Q: A phenylalanine sits midway along the target strand that this binder lies against. What are the two proteins?

A: The target is an HTH merR-type domain-containing protein from Desulfobacterales: MIYYNSKYLSEKLGINPAKWKRWAREFLPPDPLGGLQSGVARQFNVKDAFKVYLGGYLVSEMKFTIPYASQILTELSAWLQNNGFFSFSPRRDSKNCPQPYHIYIYGVGPQRFAYAVRMVAATESCDERHHQQTFLQTLIGTDKDPLIAGTAKSGHLLAISALYCDFLDHIA

The starting minibinder is: ESEERVKKRKARDVKTGKEFVLEIKRKDNELEVSAIDPDFPKEFEVFFEDGTSEIVDLEGLFAVVGKVFQ

Predicted structure:
Amino acid sequence: MIYYNSKYLSEKLGINPAKWKRWAREFLPPDPLGGLQSGVARQFNVKDAFKVYLGGYLVSEMKFTIPYASQILTELSAWLQNNGFFSFSPRRDSKNCPQPYHIYIYGVGPQRFAYAVRMVAATESCDERHHQQTFLQTLIGTDKDPLIAGTAKSGHLLAISALYCDFLDHIA
Amino acid sequence: ESEERVKKRKARDVKTGKEFVLEIKRKDNELEVSAIDPDFPKEFEVFFEDGTSEIVDLEGLFAVVGKVFQ
């Protein structure tokens, strides 16, 4: 199991160390070892490191407030886990490329978000000699696409696969 | 408990007139649409069982999913 400290992560990801420390405090549970010894640097596995990085991206680049970024992280967490974004090996297509997931984050009311996760993949069936293109959509927090249903008040596009690959490349 | 529903629909590339097949799978909050030979066109006409059709792009397909499964 690989662990990172704040100095390594902030340096490799190009993030101000004070911001990294604040985001870690805001987006993760308290450090279970933080009270055991004075001066011990917090350790991050890849899952925690990416959560902090993604939360910081939502705040710094997409301009969400810290409470809204925390809510978004929480509401997307199950999907991120199930699709390999909390590991070193993101799901890849048959050409060993990361699948290009995009998350549409919709504001649908006061302090309410809904999400549409979309991806297009190409699959070739050797037995049938067919080229098949597949579009996948997963709705989170809604049973209808908020843009189509007319419930979306605002929207942001998060290129989650590209962001994750950039993250992994930097901390390698 | 939840059952995956699968439908196939005829579609037609608006620009070229070439017909193709959409396979549409729906389970709970997940939708999977596959185009068999070729890649999705920018615009395509989807034909419904009642004999009507609608011209959509890929994102607009989600607006008509309910009609596909009626």

Every structure and effect here is computed by a prediction model, not measured. Binder residues run up to 70, and the target residues discussed are all above 100. The binder's third strand pairs with the target strand carrying that phenylalanine, Phe135, and a binder helix lies alongside.

Q: The first step is Glu32Asp with Ala35Phe. Glu32 rests on target Thr134 and Leu136, and Ala35 pairs backbones with Gln133. Is binding predicted to stay intact?

A: No, it is impaired. No reliable pose emerges. The ring may crowd the strand pairing, but either edit could be responsible.

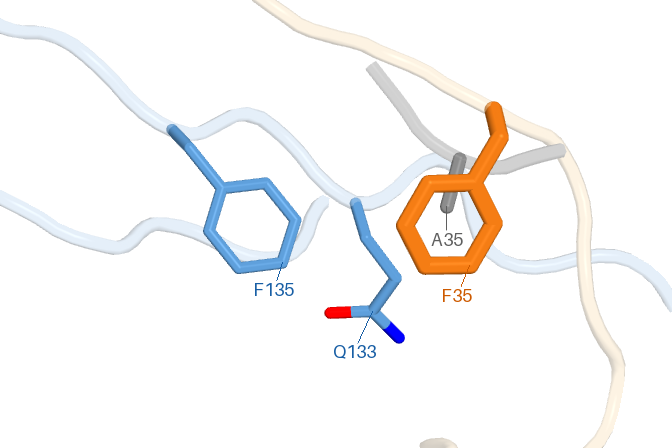
Ala35Phe near Gln133 and Phe135, with the old side chain gray, the new one orange and target residues blue. Throughout, dashed lines are the polar contacts of just the one model drawn; the discussion ignores those that don't recur across predictions.

Q: Ala63, in the helix, touches target Ile148. Is Ala63Val a stronger predicted binder?

A: No, much weaker, with no dependable pose. Valine branches close to the backbone, which may suit this helical position poorly.

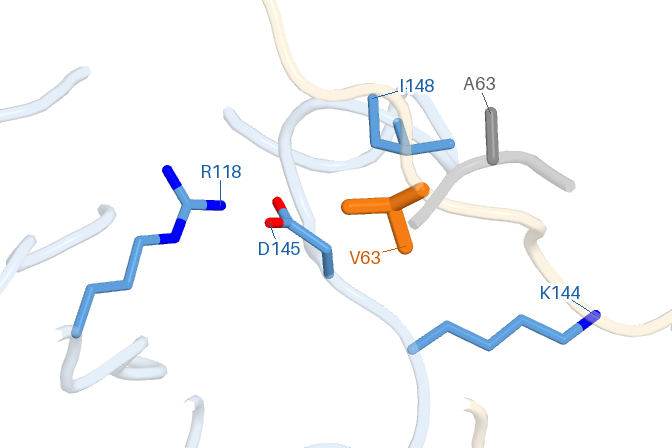
Ala63Val, laid onto the earlier pose, near Arg118, Asp145 and Ile148.

Q: Next are Asp37Pro and Phe62Asn. Asp37 hydrogen-bonds to target His130 and His131, while Phe62 lies against Arg118, Phe135 and Gln137. Is predicted binding up, down or flat?

A: Down, and the placement is uncertain. Proline lacks a backbone hydrogen to donate and asparagine gives up hydrophobic surface, so either might hurt.

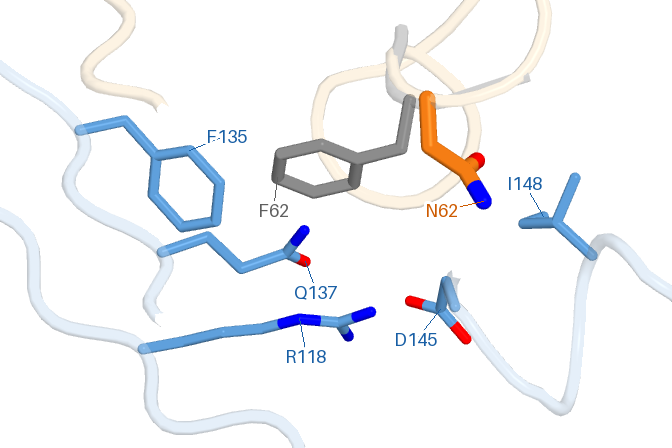
Phe62Asn, laid onto the earlier pose, near Arg118, Phe135 and Gln137.

Q: Ala35Gln and Asp37Gln change the residues bonded to target Gln133 and the two histidines. Is that a predicted improvement or regression?

A: A regression. Without a trustworthy pose, crowding at the strand's end is only a guess.

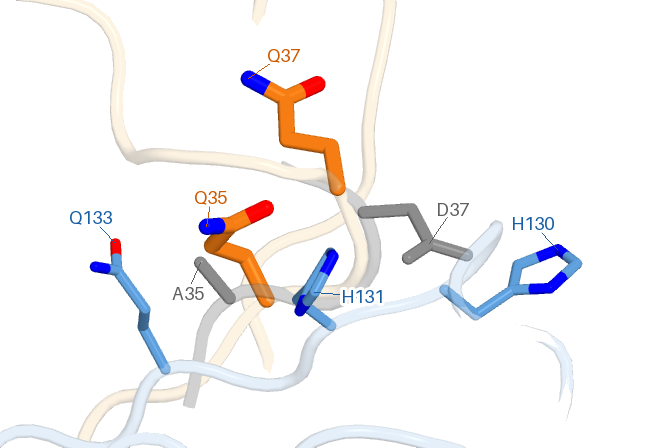
Ala35Gln and Asp37Gln near His130, His131 and Gln133.

Q: Leu31 and Ala35 pair backbones with target Gln137 and Gln133. Is binding modelled as tighter or looser with Leu31Gly and Ala35Val?

A: Far looser, with no settled pose. Glycine may make the strand too flexible, or valine may not fit.

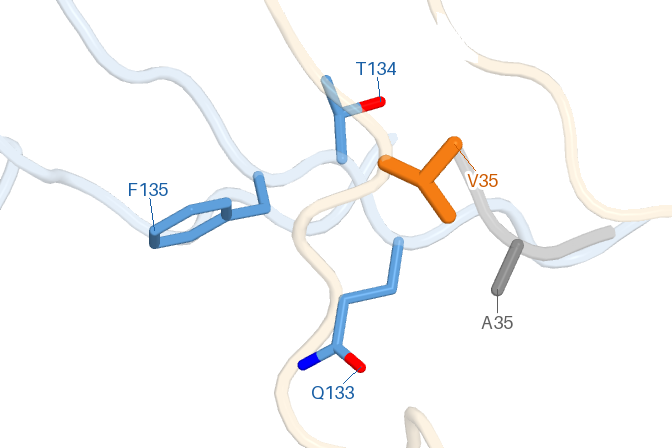
Ala35Val, laid onto the earlier pose, near Gln133, Thr134 and Phe135.

Q: Val33 pairs with the backbone of target Phe135, and Phe62 touches that same residue. Does Val33Leu with Phe62Trp retain less predicted affinity?

A: Yes, less, and the pose is unresolved. Two larger side chains may overfill the space around Phe135.

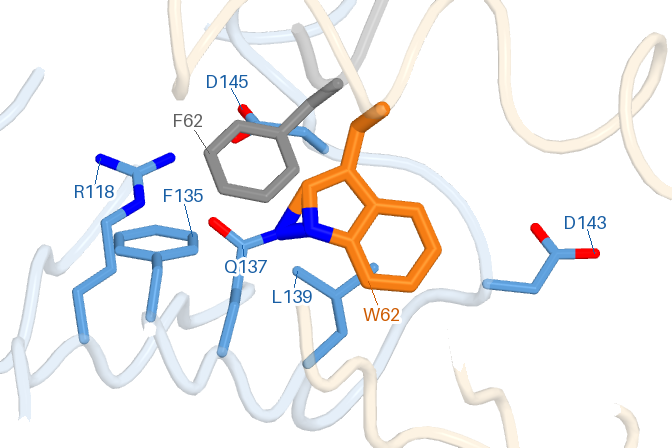
Phe62Trp near Arg118, Phe135 and Gln137.

Q: Glu59 forms a salt bridge with target Arg118, and Ala63 touches Ile148. Do Glu59Gln and Ala63Arg leave predicted binding intact?

A: Yes, essentially untouched, so the working design stays. Gln59 only grazes Tyr104, and Arg63 only grazes Ile148. Leu31 and Val33 gain packing on Phe135 while Phe62 loses it. The salt bridge seems dispensable here, and position 63 can apparently take a long side chain.

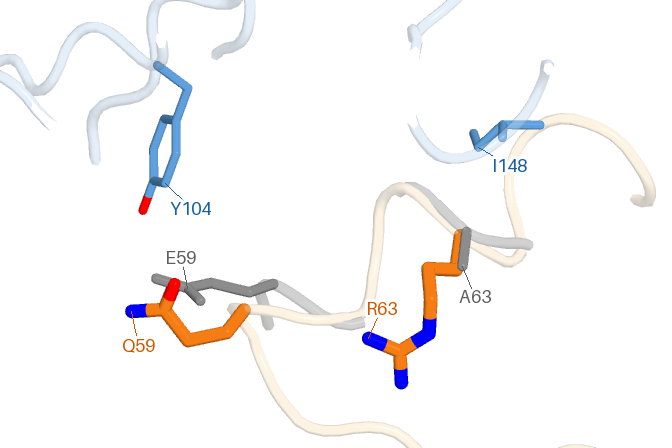
Glu59Gln and Ala63Arg near Tyr104 and Ile148, with the old binder laid onto the new pose.

Q: Ala35His alone replaces the backbone partner of target Gln133. Is it expected to bind more strongly?

A: No, far more weakly, with no credible pose. Every larger residue tried here has accompanied a loss, and this lone edit suggests there is little room.

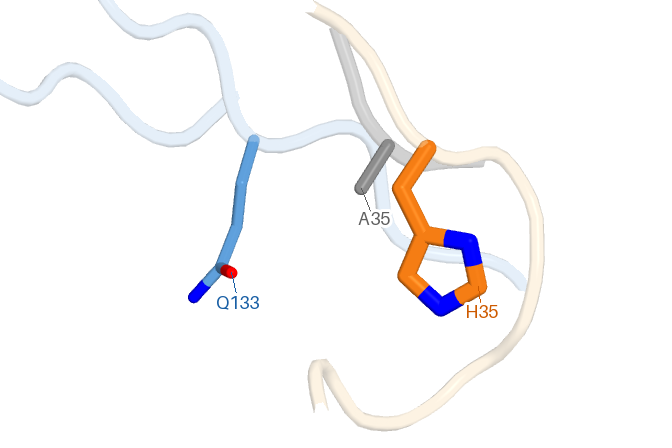
Ala35His beside Gln133.

Q: Now come Glu32Ala and Ser34Thr. Glu32 rests on target Thr134 and Leu136, and Ser34 hydrogen-bonds to Gln132 and Thr134. Which way does predicted binding move?

A: Up, and this becomes the working design. Ala32 makes only light contact. Thr34 keeps the Thr134 bond and packs on Gln132 without bonding to it. Phe40 reaches Thr134, and Phe62 takes over Ile148 from Ala63. Threonine's preference for strands may help, though the credit cannot be divided.

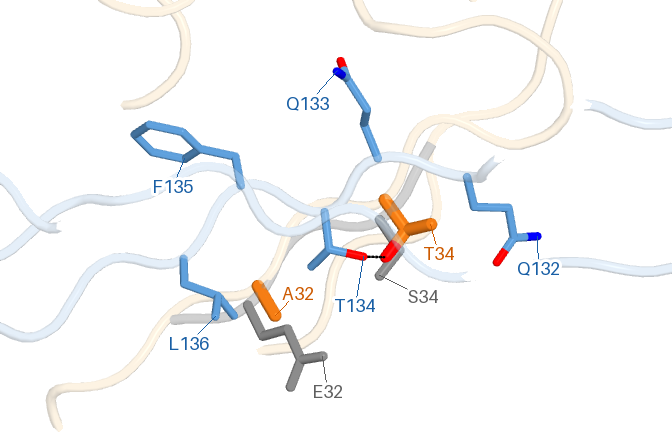
Ser34Thr and Glu32Ala near Gln132, Thr134 and Leu136.

Q: Val33 pairs with target Phe135, and Asp39 leans on Gln133. Do Val33Leu and Asp39Asn improve on the working design in the prediction?

A: No, they are a regression. Both keep their contacts, but Phe40 loses Thr134 and Phe62 loses Ile148. Leucine may nudge the neighbouring packing apart, although the asparagine could also matter.

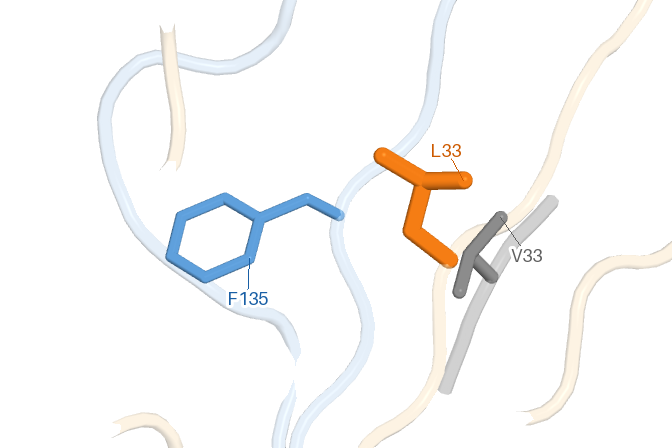
Val33Leu beside Phe135.

Q: Phe62 now touches target Arg118, Phe135, Gln137 and Ile148. Is Phe62Ile predicted to bind more tightly or more loosely?

A: Much more tightly, and it is carried forward. Ile62 sits against Phe135, Asp145 and Ile148, and Glu30 gains a hydrogen bond to Thr138. A compact hydrophobic side chain probably fits between Phe135 and Ile148 better than a ring.

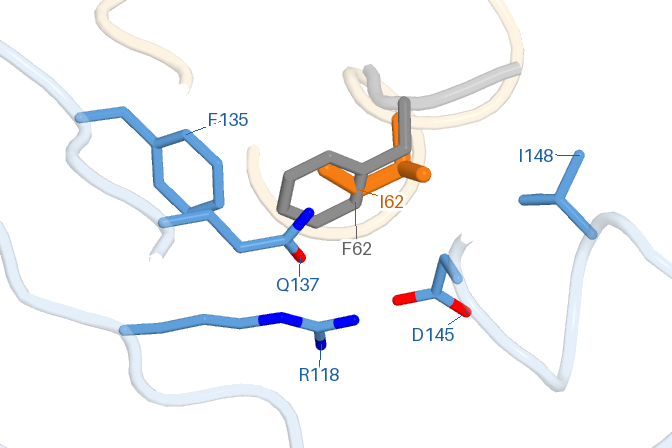
Phe62Ile near Phe135, Asp145 and Ile148.

Q: Asn29 packs on target Leu139 and hydrogen-bonds to its backbone, while Asp37 now just brushes Arg129, His130 and His131. Do Asn29Asp and Asp37Thr leave less predicted affinity?

A: Yes, far less, with no firm pose. Aspartate cannot donate a side-chain hydrogen bond as asparagine can, which may undo this end of the pairing. The threonine could contribute too.

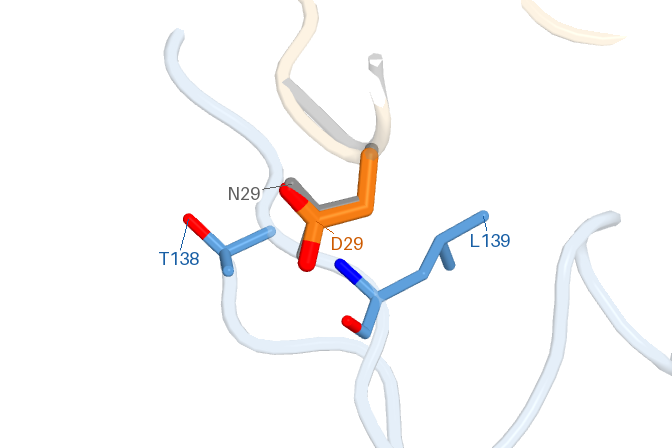
Asn29Asp near Thr138 and Leu139.

Q: Thr34 packs on target Gln132 and hydrogen-bonds to Thr134. Does predicted binding survive Thr34Leu?

A: No, it is badly impaired, and the placement becomes unreliable. Serine and threonine both offer a small hydroxyl-bearing side chain, which this polar spot seems to need.

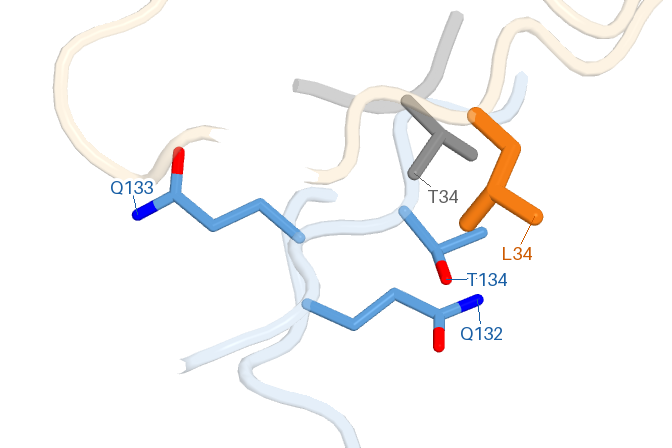
Thr34Leu near Gln132, Gln133 and Thr134.

Q: Val33 now both pairs with and packs on target Phe135, and Glu59 hydrogen-bonds to Tyr104. Does Val33Leu with Glu59Ser make a stronger modelled binder?

A: No, a much weaker one. Leu33 keeps its contacts, but Ser59 has no steady partner, Glu30 leaves Thr138 and Leu58 leaves Phe135. Serine may be too short. Leucine at 33 has accompanied a loss each time, though never alone.

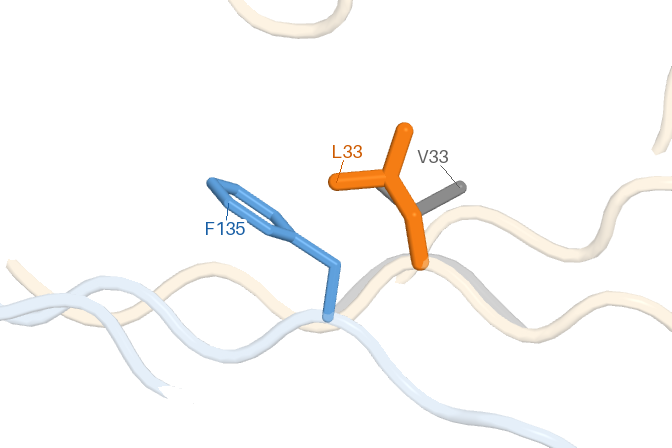
Val33Leu beside Phe135.

Q: Leu31 pairs with target Gln137, and Ala63 skims Ile148. Is predicted binding up, down or flat after Leu31Met and Ala63Leu?

A: Down. Met31 adds packing on Gln137, and Leu63 still only skims Ile148. Glu30 loses its Thr138 bond and Leu58 its Phe135 contact, so the new side chains may shift the fit.

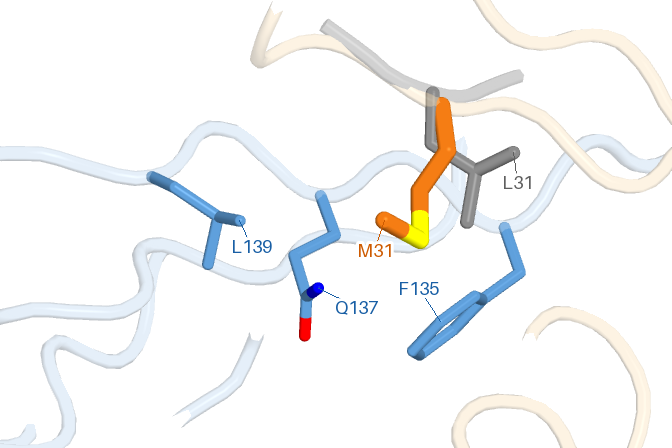
Leu31Met near Phe135, Gln137 and Leu139.

Q: Asp39 leans on target Gln133, and Ile62 on Phe135, Asp145 and Ile148. Are Asp39Leu and Ile62Phe a predicted improvement or regression?

A: A large regression. Leu39 spreads over His131, Gln132 and Gln133, while Phe62 returns to Arg118 and Gln137 and leaves Ile148. Leu61 loses Phe135, and Glu30 its Thr138 bond. Undoing the earlier isoleucine gain probably explains much of this.

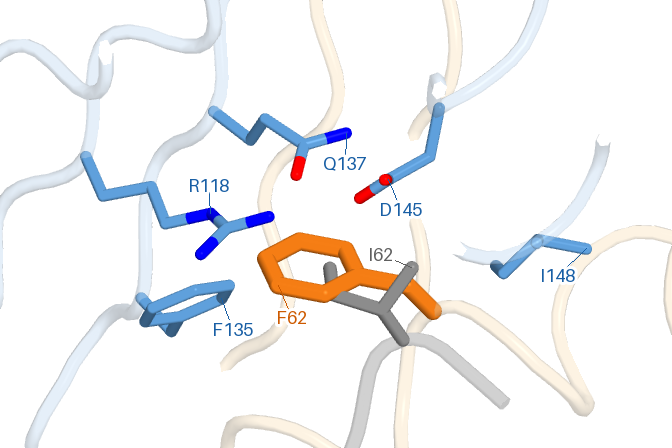
Ile62Phe near Arg118, Phe135, Gln137 and Ile148.

Q: Ala32 lightly touches target Thr134, Phe135 and Leu136, and Asp39 leans on Gln133. Is predicted binding tighter or looser with Ala32Ser and Asp39Lys?

A: Looser. Both keep their contacts, yet Glu30 leaves Thr138 and Leu61 leaves Phe135. The local contacts do not explain why.

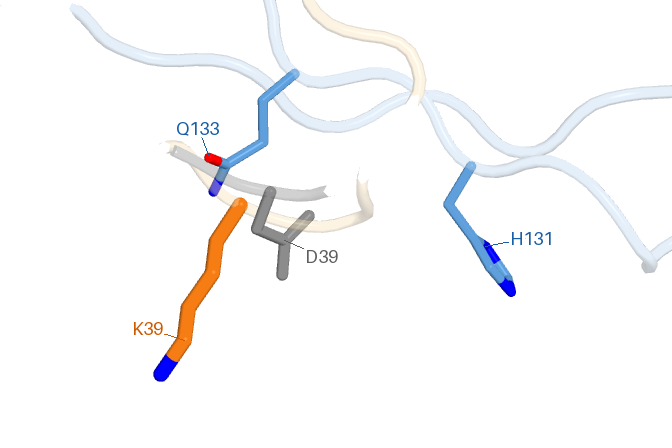
Asp39Lys near His131 and Gln133.

Q: Pro38 brushes target His131, Gln132 and Gln133, and Gly66 has no steady partner. Do Pro38Ser and Gly66Gln retain less predicted affinity?

A: No, they hold more, and both are kept. Ser38 forms a backbone hydrogen bond with Gln133, Asp37 gains one to Gln132, and Gln66 packs on Ile148. Removing proline frees a backbone donor, and replacing glycine may steady the helix, so either could help.

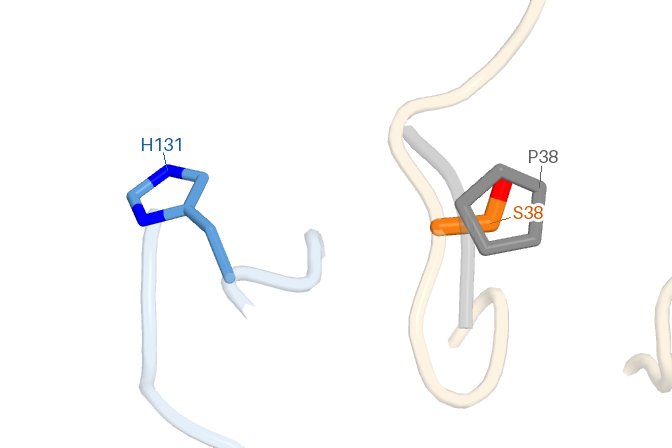
Pro38Ser beside His131.

Q: Which design is best overall?

A: That last one, with Glu32Ala, Ser34Thr, Pro38Ser, Phe62Ile and Gly66Gln. It has a confident modelled interface and is predicted to bind far better than the start.

Its sequence is: ESEERVKKRKARDVKTGKEFVLEIKRKDNELAVTAIDSDFPKEFEVFFEDGTSEIVDLEGLIAVVQKVFQ

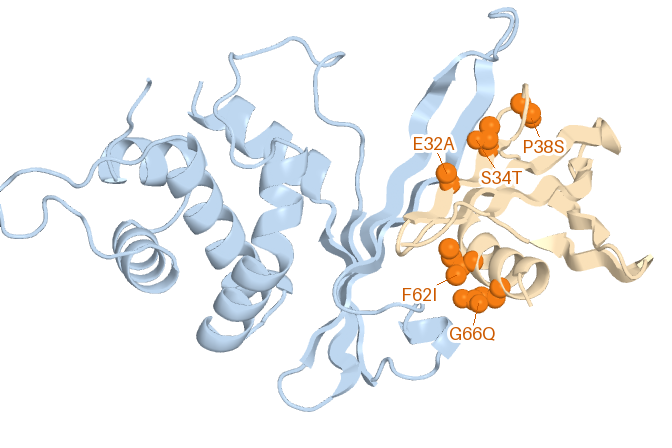
The final complex, with the target pale blue, the binder pale orange and changed side chains as orange spheres.

Q: What does this target want from a binder?

A: The predictions favor an unbroken strand pairing, with binder positions 29, 31, 33, 35 and 38 bonded to the backbone of target Leu139, Gln137, Phe135 and Gln133. Along it they favor a small hydroxyl-bearing residue at 34 and alanine at 35, and less certainly asparagine at 29 and valine at 33.

They also favor hydrophobic cover for target Phe135 from Val33, Phe40, Leu58, Leu61 and especially a compact isoleucine at 62, which joins Gln66 on Ile148. The clearest things to avoid are bulk at 35, leucine at 34, an aromatic ring at 62 and valine at 63.